The starting design is a 63-residue helical minibinder directed at the human ubiquitin-like protein hPLIC-2.

Target: MAENGESSGPPRPSRGPAAAQGSAAAPAEPKIIKVTVKTPKEKEEFAVPENSSVQQFKEAISKRFKSQTDQLVLIFAGKILKDQDTLIQHGIHDGLTVHLVIKRDPNSSSVDKYAAALEHHHHHH

Starting design: SDEIIEELLEILLDIIDNNGKLSPEFKAEYRRKLRRVERKAKEAGDDDETIRAYTEAIRQLLA

The two are predicted to dock like this:
Amino acid sequence: MAENGESSGPPRPSRGPAAAQGSAAAPAEPKIIKVTVKTPKEKEEFAVPENSSVQQFKEAISKRFKSQTDQLVLIFAGKILKDQDTLIQHGIHDGLTVHLVIKRDPNSSSVDKYAAALEHHHHHH
Amino acid sequence: SDEIIEELLEILLDIIDNNGKLSPEFKAEYRRKLRRVERKAKEAGDDDETIRAYTEAIRQLLA
């Protein structure tokens, strides 16, 4: 009958967890809030720092919607948001909705819209 | 309600495109356009948050 070979190395008494200490949790600067951006056709949720400027928020939106930031118009509480403002100034906090209007492209030709739209629907999910 | 939102969007974009050059005549014309669309929304019973948001933004621009 074949034998069972069994290798029995001595157990290594590895002990003493190294004292792991989180030596400094640098305080997390801003909290992340979730803001819904709503267009006539769709809505998307964005996670952004609560102290974001409107310009910074537009930059995140522009990547997702494949638009230039100067084409984005943000509306909250009946007001159009200016780039130098902050989300905090407008009372935009976690769970709220901001409306997005995208300006017409003055250089758009009539025929290229559907080709460009196909390339710009998704950023890189 | 998609038709109403599209009409409000056209009004809003026209105003934004003329930013800084809103004559009293332009404002009066666009206030009439807004009232017509608001009447349509009321008659349709359309109480969409997007319609409210666009309407209020247009009013602010035309103030």

The binder lays its first and third helices against a largely hydrophobic face of the target's strands and adjoining loops. From helix 1, I5 touches target P40, L9 and L13 meet V101, and I16 meets V73 and I80. Binder D14 and D17 form salt bridges with target R104, which L13 also touches. From helix 3, E49 and A53 lie against target H99, Y54 spans P40, I75 and V101, and E56, A57 and L61 meet G78, I75 and I80, respectively.

All structures and effects described here come from computational prediction, not from measurement.

## Variant 1: Q60->N

Binder Q60, in helix 3, only grazes target G78 and K79. With asparagine here, the design is predicted to bind more tightly. N60 forms a hydrogen bond to the backbone of G78, although binder L13 and D14 lose their contacts with target R104. The shorter side chain probably holds its amide at a better distance from the loop. This becomes the working design.

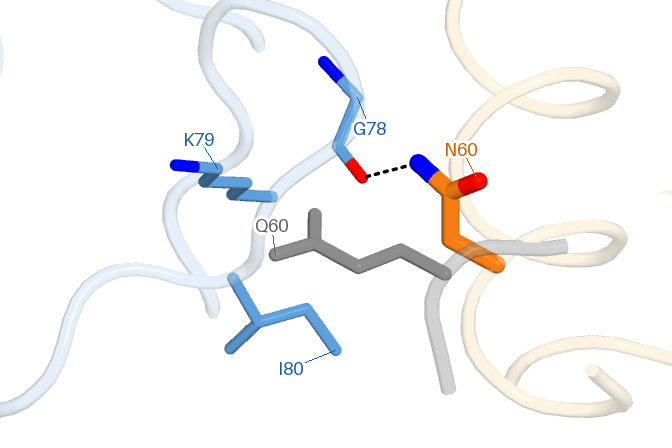
Q60->N beside target G78, K79 and I80, with the old side chain in gray, the new one in orange and target residues in blue. Here and below, any dashes link polar atoms that lie close in one sampled model; the text counts only contacts that most of the models share.

## Variant 2: L12->Q

Binder L12, in helix 1, lightly touches target I75 and V101. The predicted effect is strongly negative, and the complex can no longer be modelled with confidence. Despite its slight contact, leucine may help seal the hydrophobic interface or support the binder's core, and a polar amide would suit neither role.

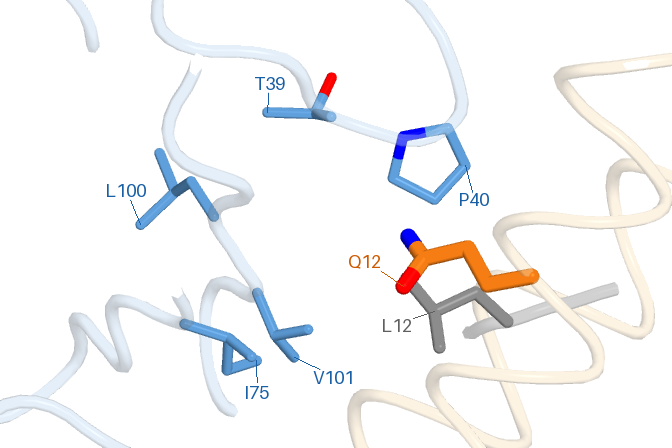
L12->Q with target T39, P40, I75, L100 and V101.

## Variant 3: A63->Q

A63, the binder's last residue, has no persistent contact with the target. The substitution is predicted to be neutral. Glutamine finds no partner either, and the working design keeps alanine.

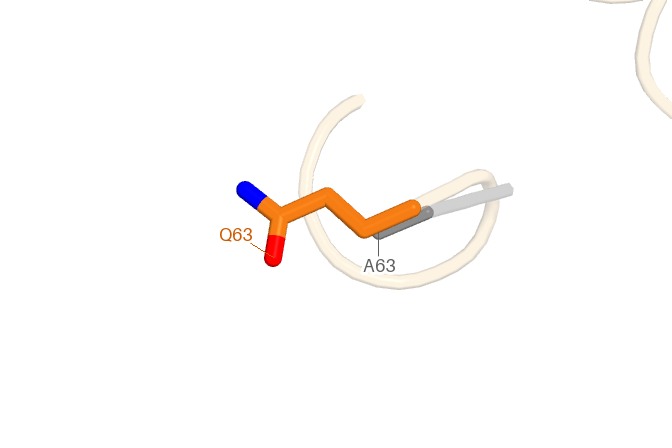
A63->Q, with no target residue near enough to draw.

## Variant 4: L13->P

In the working design, L13 of helix 1 rests against target V101 and K103. The proline variant is expected to be a much weaker binder. P13 has no lasting target contact, and a new hydrogen bond from binder Y54 to the backbone of target L100 does not compensate. Proline likely costs both leucine's hydrophobic reach and the regularity of the helix.

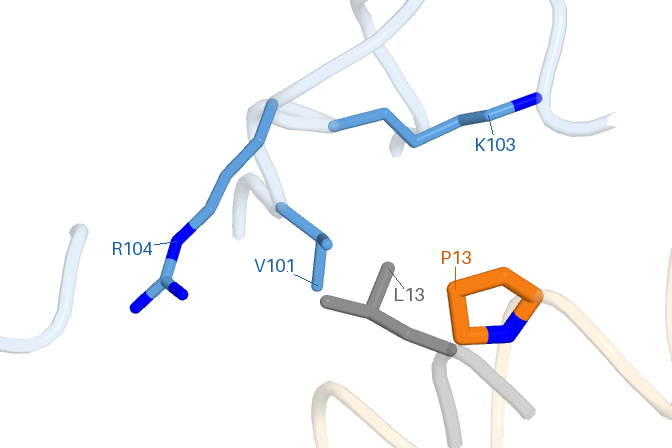
L13->P with target V101, K103 and R104.

## Variant 5: D14->K

D14, in helix 1, has had no stable target contact since N60 came in. Reversing its charge leaves predicted affinity about the same. K14 also stays free of the target, so the charge here seems to matter little in this design. D14 is retained.

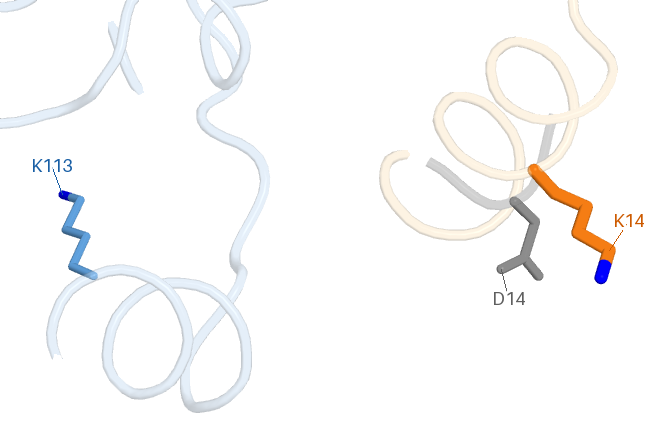
D14->K with target K113.

## Variant 6: L13->K/D14->P/A57->S

Binder L13 contacts target V101 and K103, D14 has no regular partner, and A57 in helix 3 sits against target I75. Together the substitutions are predicted to be highly deleterious, and no reliable binding arrangement emerges. A charge by V101, a proline within helix 1 and a hydroxyl by I75 could each contribute, but their effects cannot be separated.

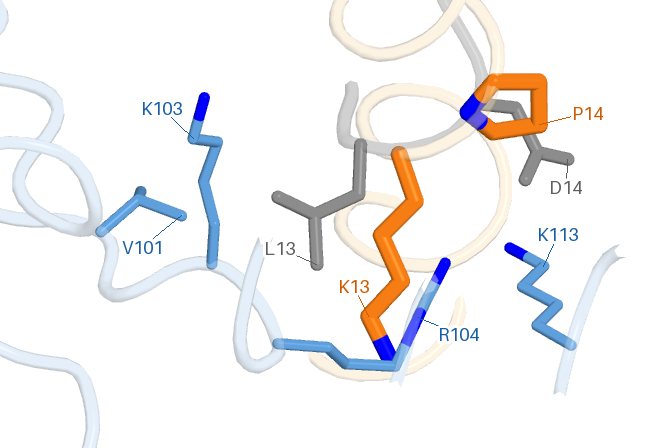
L13->K and D14->P, laid onto the earlier design's pose, with target V101, K103, R104 and K113.

## Variant 7: E10->Y/L12->Y/E49->R

Binder E10 makes no sustained contact, L12 brushes target I75 and V101, and E49 now pairs with target K38 while lying against H99. Predicted affinity is far lower, with the binder's placement left uncertain. Tyrosine may be too bulky at position 12, and arginine would put a positive charge near K38, though no single substitution can be blamed.

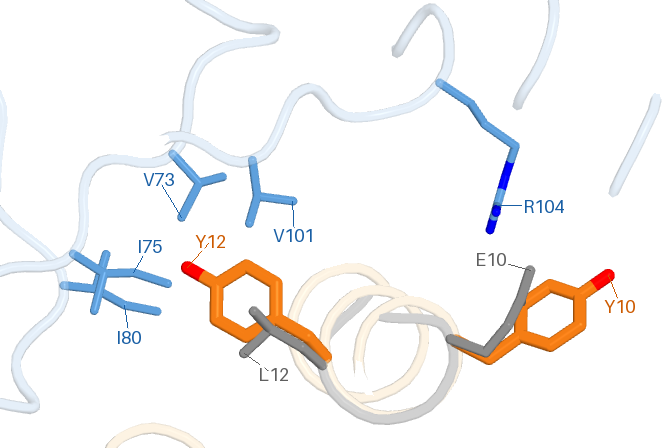
L12->Y and E10->Y, laid onto the earlier design's pose, with target V73, I75, I80, V101 and R104.

## Variant 8: A57->F

The methyl group of binder A57 meets target I75. With phenylalanine, the design is predicted to bind much more weakly and has no dependable docked position. Helix 3 probably lies too close to the target here to admit a ring, even a hydrophobic one.

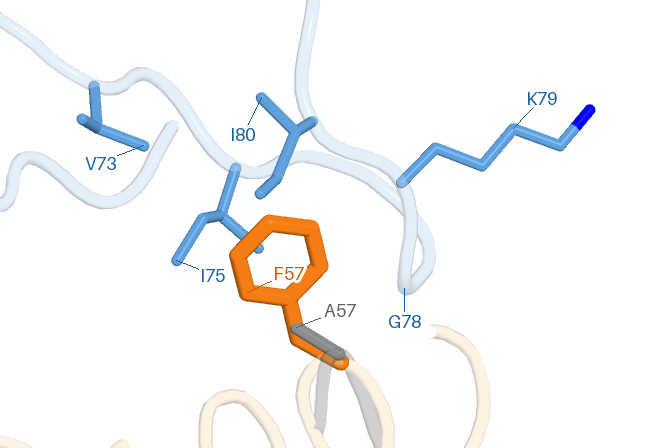
A57->F, laid onto the earlier design's pose, with target V73, I75, G78, K79 and I80.

## Variant 9: D17->E/E25->A/T50->I

Binder D17 now only skims target K113, E25 in helix 2 has no consistent contact, and T50 in helix 3 just reaches target K38 and H99. The combination is predicted to be beneficial. E17 forms a salt bridge with target R104, and binder L13 and D14 regain their contacts with that arginine. I50 lies against K38, while A25 remains off the interface.

Glutamate's extra length may ease pairing with R104, and isoleucine offers more nonpolar surface to the lysine's hydrocarbon stem. Neither is tested alone, so the credit is shared. All three substitutions enter the working design.

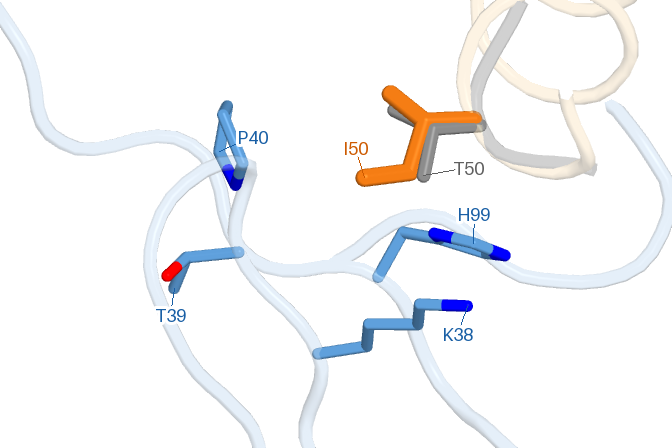
T50->I with target K38, T39, P40 and H99.

## Variant 10: I5->V/E10->D/L13->V

In helix 1, I5 contacts target P40, E10 grazes R104, and L13 lies against V101 and R104. Shortening all three has a large negative predicted effect. The binder shifts: V5 still meets P40, but V13 hardly reaches V101, D10 has no stable contact, and D14 loses its salt bridge to R104. Lost reach at position 13 would fit the proline result, but it is not isolated here.

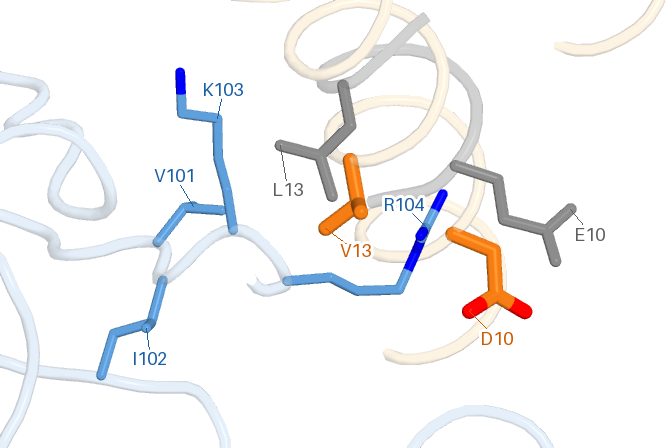
L13->V and E10->D with target V101, I102, K103 and R104.

## Variant 11: N19->E

N19 lies in the binder loop after helix 1, without a steady partner on the target. Predicted affinity is essentially unchanged. E19 likewise makes no lasting contact, and the substitution is not kept.

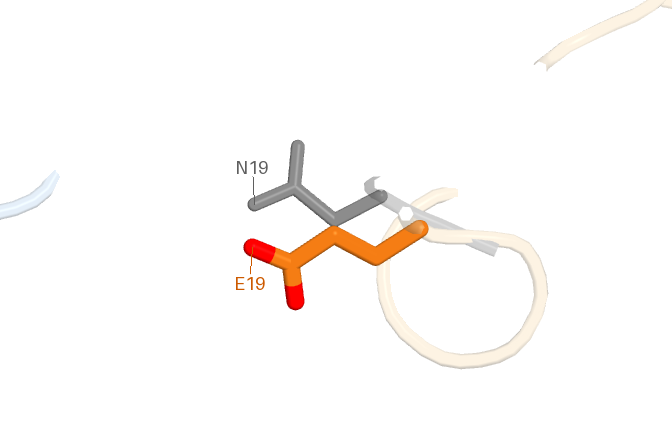
N19->E, with no target residue close enough to be shown.

## Variant 12: D2->P/L9->K/N19->E

Binder D2 and N19 have no stable target contacts, while L9 rests on target V101. The predicted effect is neutral. P2 stays off the interface, and K9 still lies against V101, presumably through its hydrocarbon stem. E19 now pairs with target K82, binder I50 reaches P40, and Y54 hydrogen-bonds to the L100 backbone, but L13 and E17 lose R104. These gains and losses may cancel. The working design stays as it is.

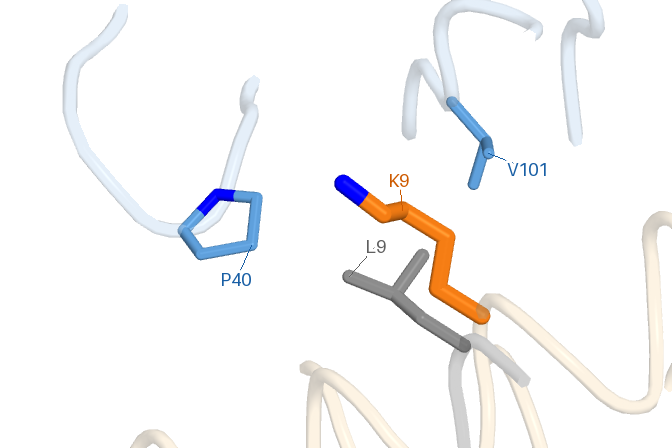
L9->K with target P40 and V101.

## Variant 13: D2->P/I16->V/E56->A

Binder D2 is clear of the target, I16 contacts target V73 and I80, and E56 lies against G78. This variant is expected to bind about as well as the working design. P2 gains no partner, V16 only brushes V73, I80 and K103, and A56 scarcely touches G78. These contacts seem able to tolerate some trimming, but nothing is carried forward.

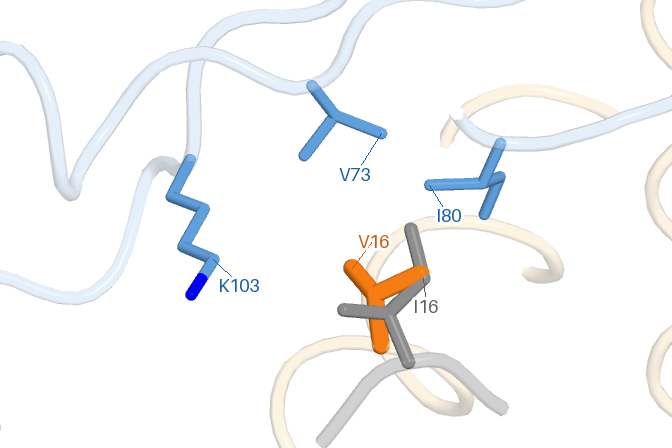
I16->V with target V73, I80 and K103.

## Variant 14: E56->K

Binder E56, in helix 3, sits against target G78. Lysine is predicted to be strongly deleterious. The binder moves, and K56 instead touches H121 in the target's terminal histidine run. A positive charge may be unwelcome near the G78 loop, which includes K79, though the contacts do not establish this.

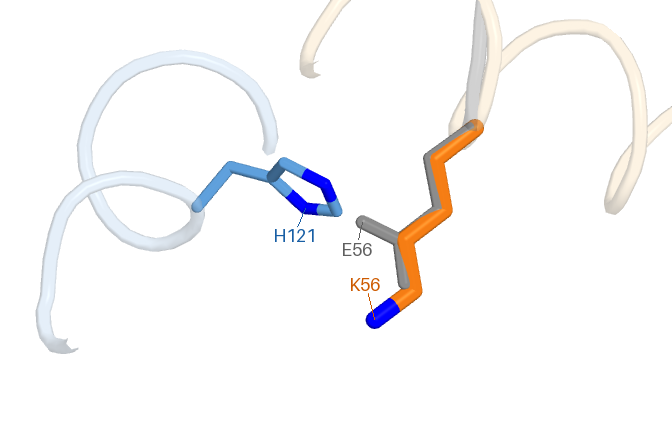
E56->K with target H121, the old binder laid onto the new pose.

## Variant 15: E56->A

The same glutamate beside target G78 is now replaced by alanine alone. There is no appreciable change in predicted affinity. A56 keeps only a faint contact with G78, and binder I50 picks up target P40. The acid thus appears dispensable, which suggests that the lysine result reflects added positive charge or length. E56 stays.

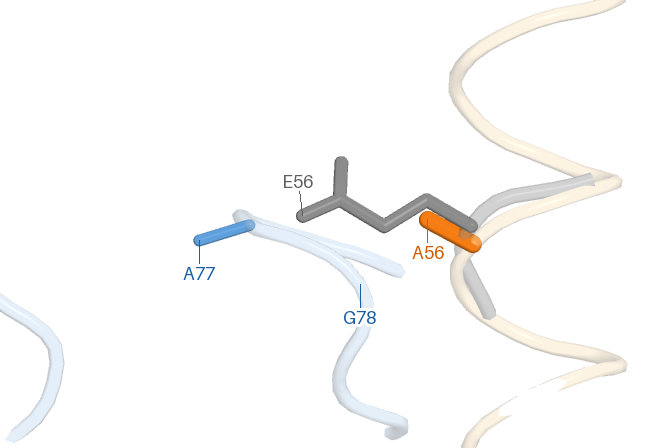
E56->A with target A77 and G78.

## Variant 16: L61->Y

L61, near the end of the binder's helix 3, contacts target I80. The tyrosine variant is predicted to bind far more weakly. Y61 still meets I80, and binder I50 gains P40, so the contacts do not explain the drop. The larger, more polar ring may simply fit less well.

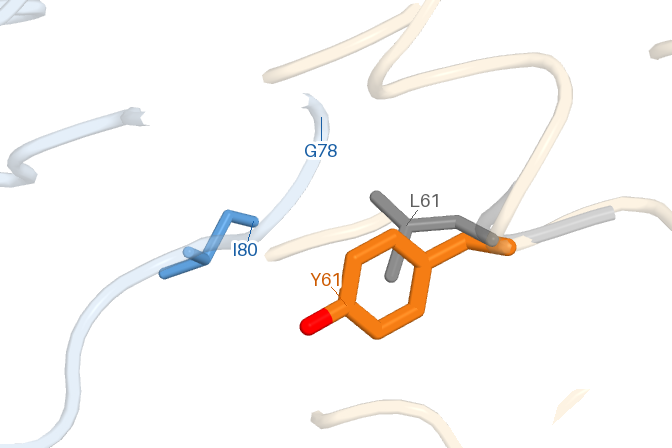
L61->Y with target G78 and I80, the old binder laid onto the new pose.

## Variant 17: A53->G

Binder A53, in helix 3, lies against target H99. Predicted affinity is much lower with glycine, and the model settles on no trustworthy complex. Losing the methyl group removes a close contact and probably also loosens the helix.

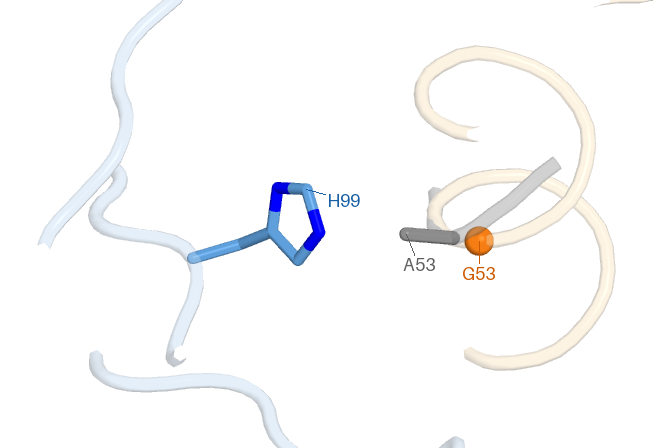
A53->G, laid onto the earlier design's pose, with target H99.

## The resulting design and the target's preferences

The best design overall is variant 9, which carries D17->E/E25->A/T50->I/Q60->N. It has a confidently modelled interface and is expected to be a stronger binder than the starting design.

Final design: SDEIIEELLEILLDIIENNGKLSPAFKAEYRRKLRRVERKAKEAGDDDEIIRAYTEAIRNLLA

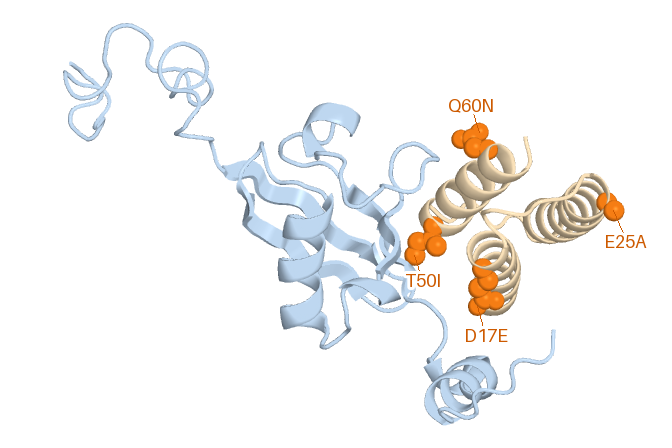
The whole final complex, with the target in pale blue, the binder in pale orange and the side chains that differ from the start as orange spheres.

The predictions favor closely fitted nonpolar side chains over target I75, I80, H99 and V101. On the binder, that means leucine at 12, 13 and 61 and alanine at 53 and 57. I5 and Y54 also contribute contacts, though neither is tested alone. Positions 9 and 16 appear more forgiving, at least in combination with other substitutions.

Around this patch, the predictions favor asparagine at binder position 60 for the backbone of target G78. They also favor E17 facing R104 and I50 against K38, as parts of one combined change. Binder E49 pairs with K38 in the final model, while position 56 accepts glutamate or alanine, and the single substitutions at 14, 19 and 63 make little difference.

The changes to avoid, by these predictions, are glutamine at 12, proline at 13, glycine at 53, lysine at 56, and aromatic rings in place of A57 or L61.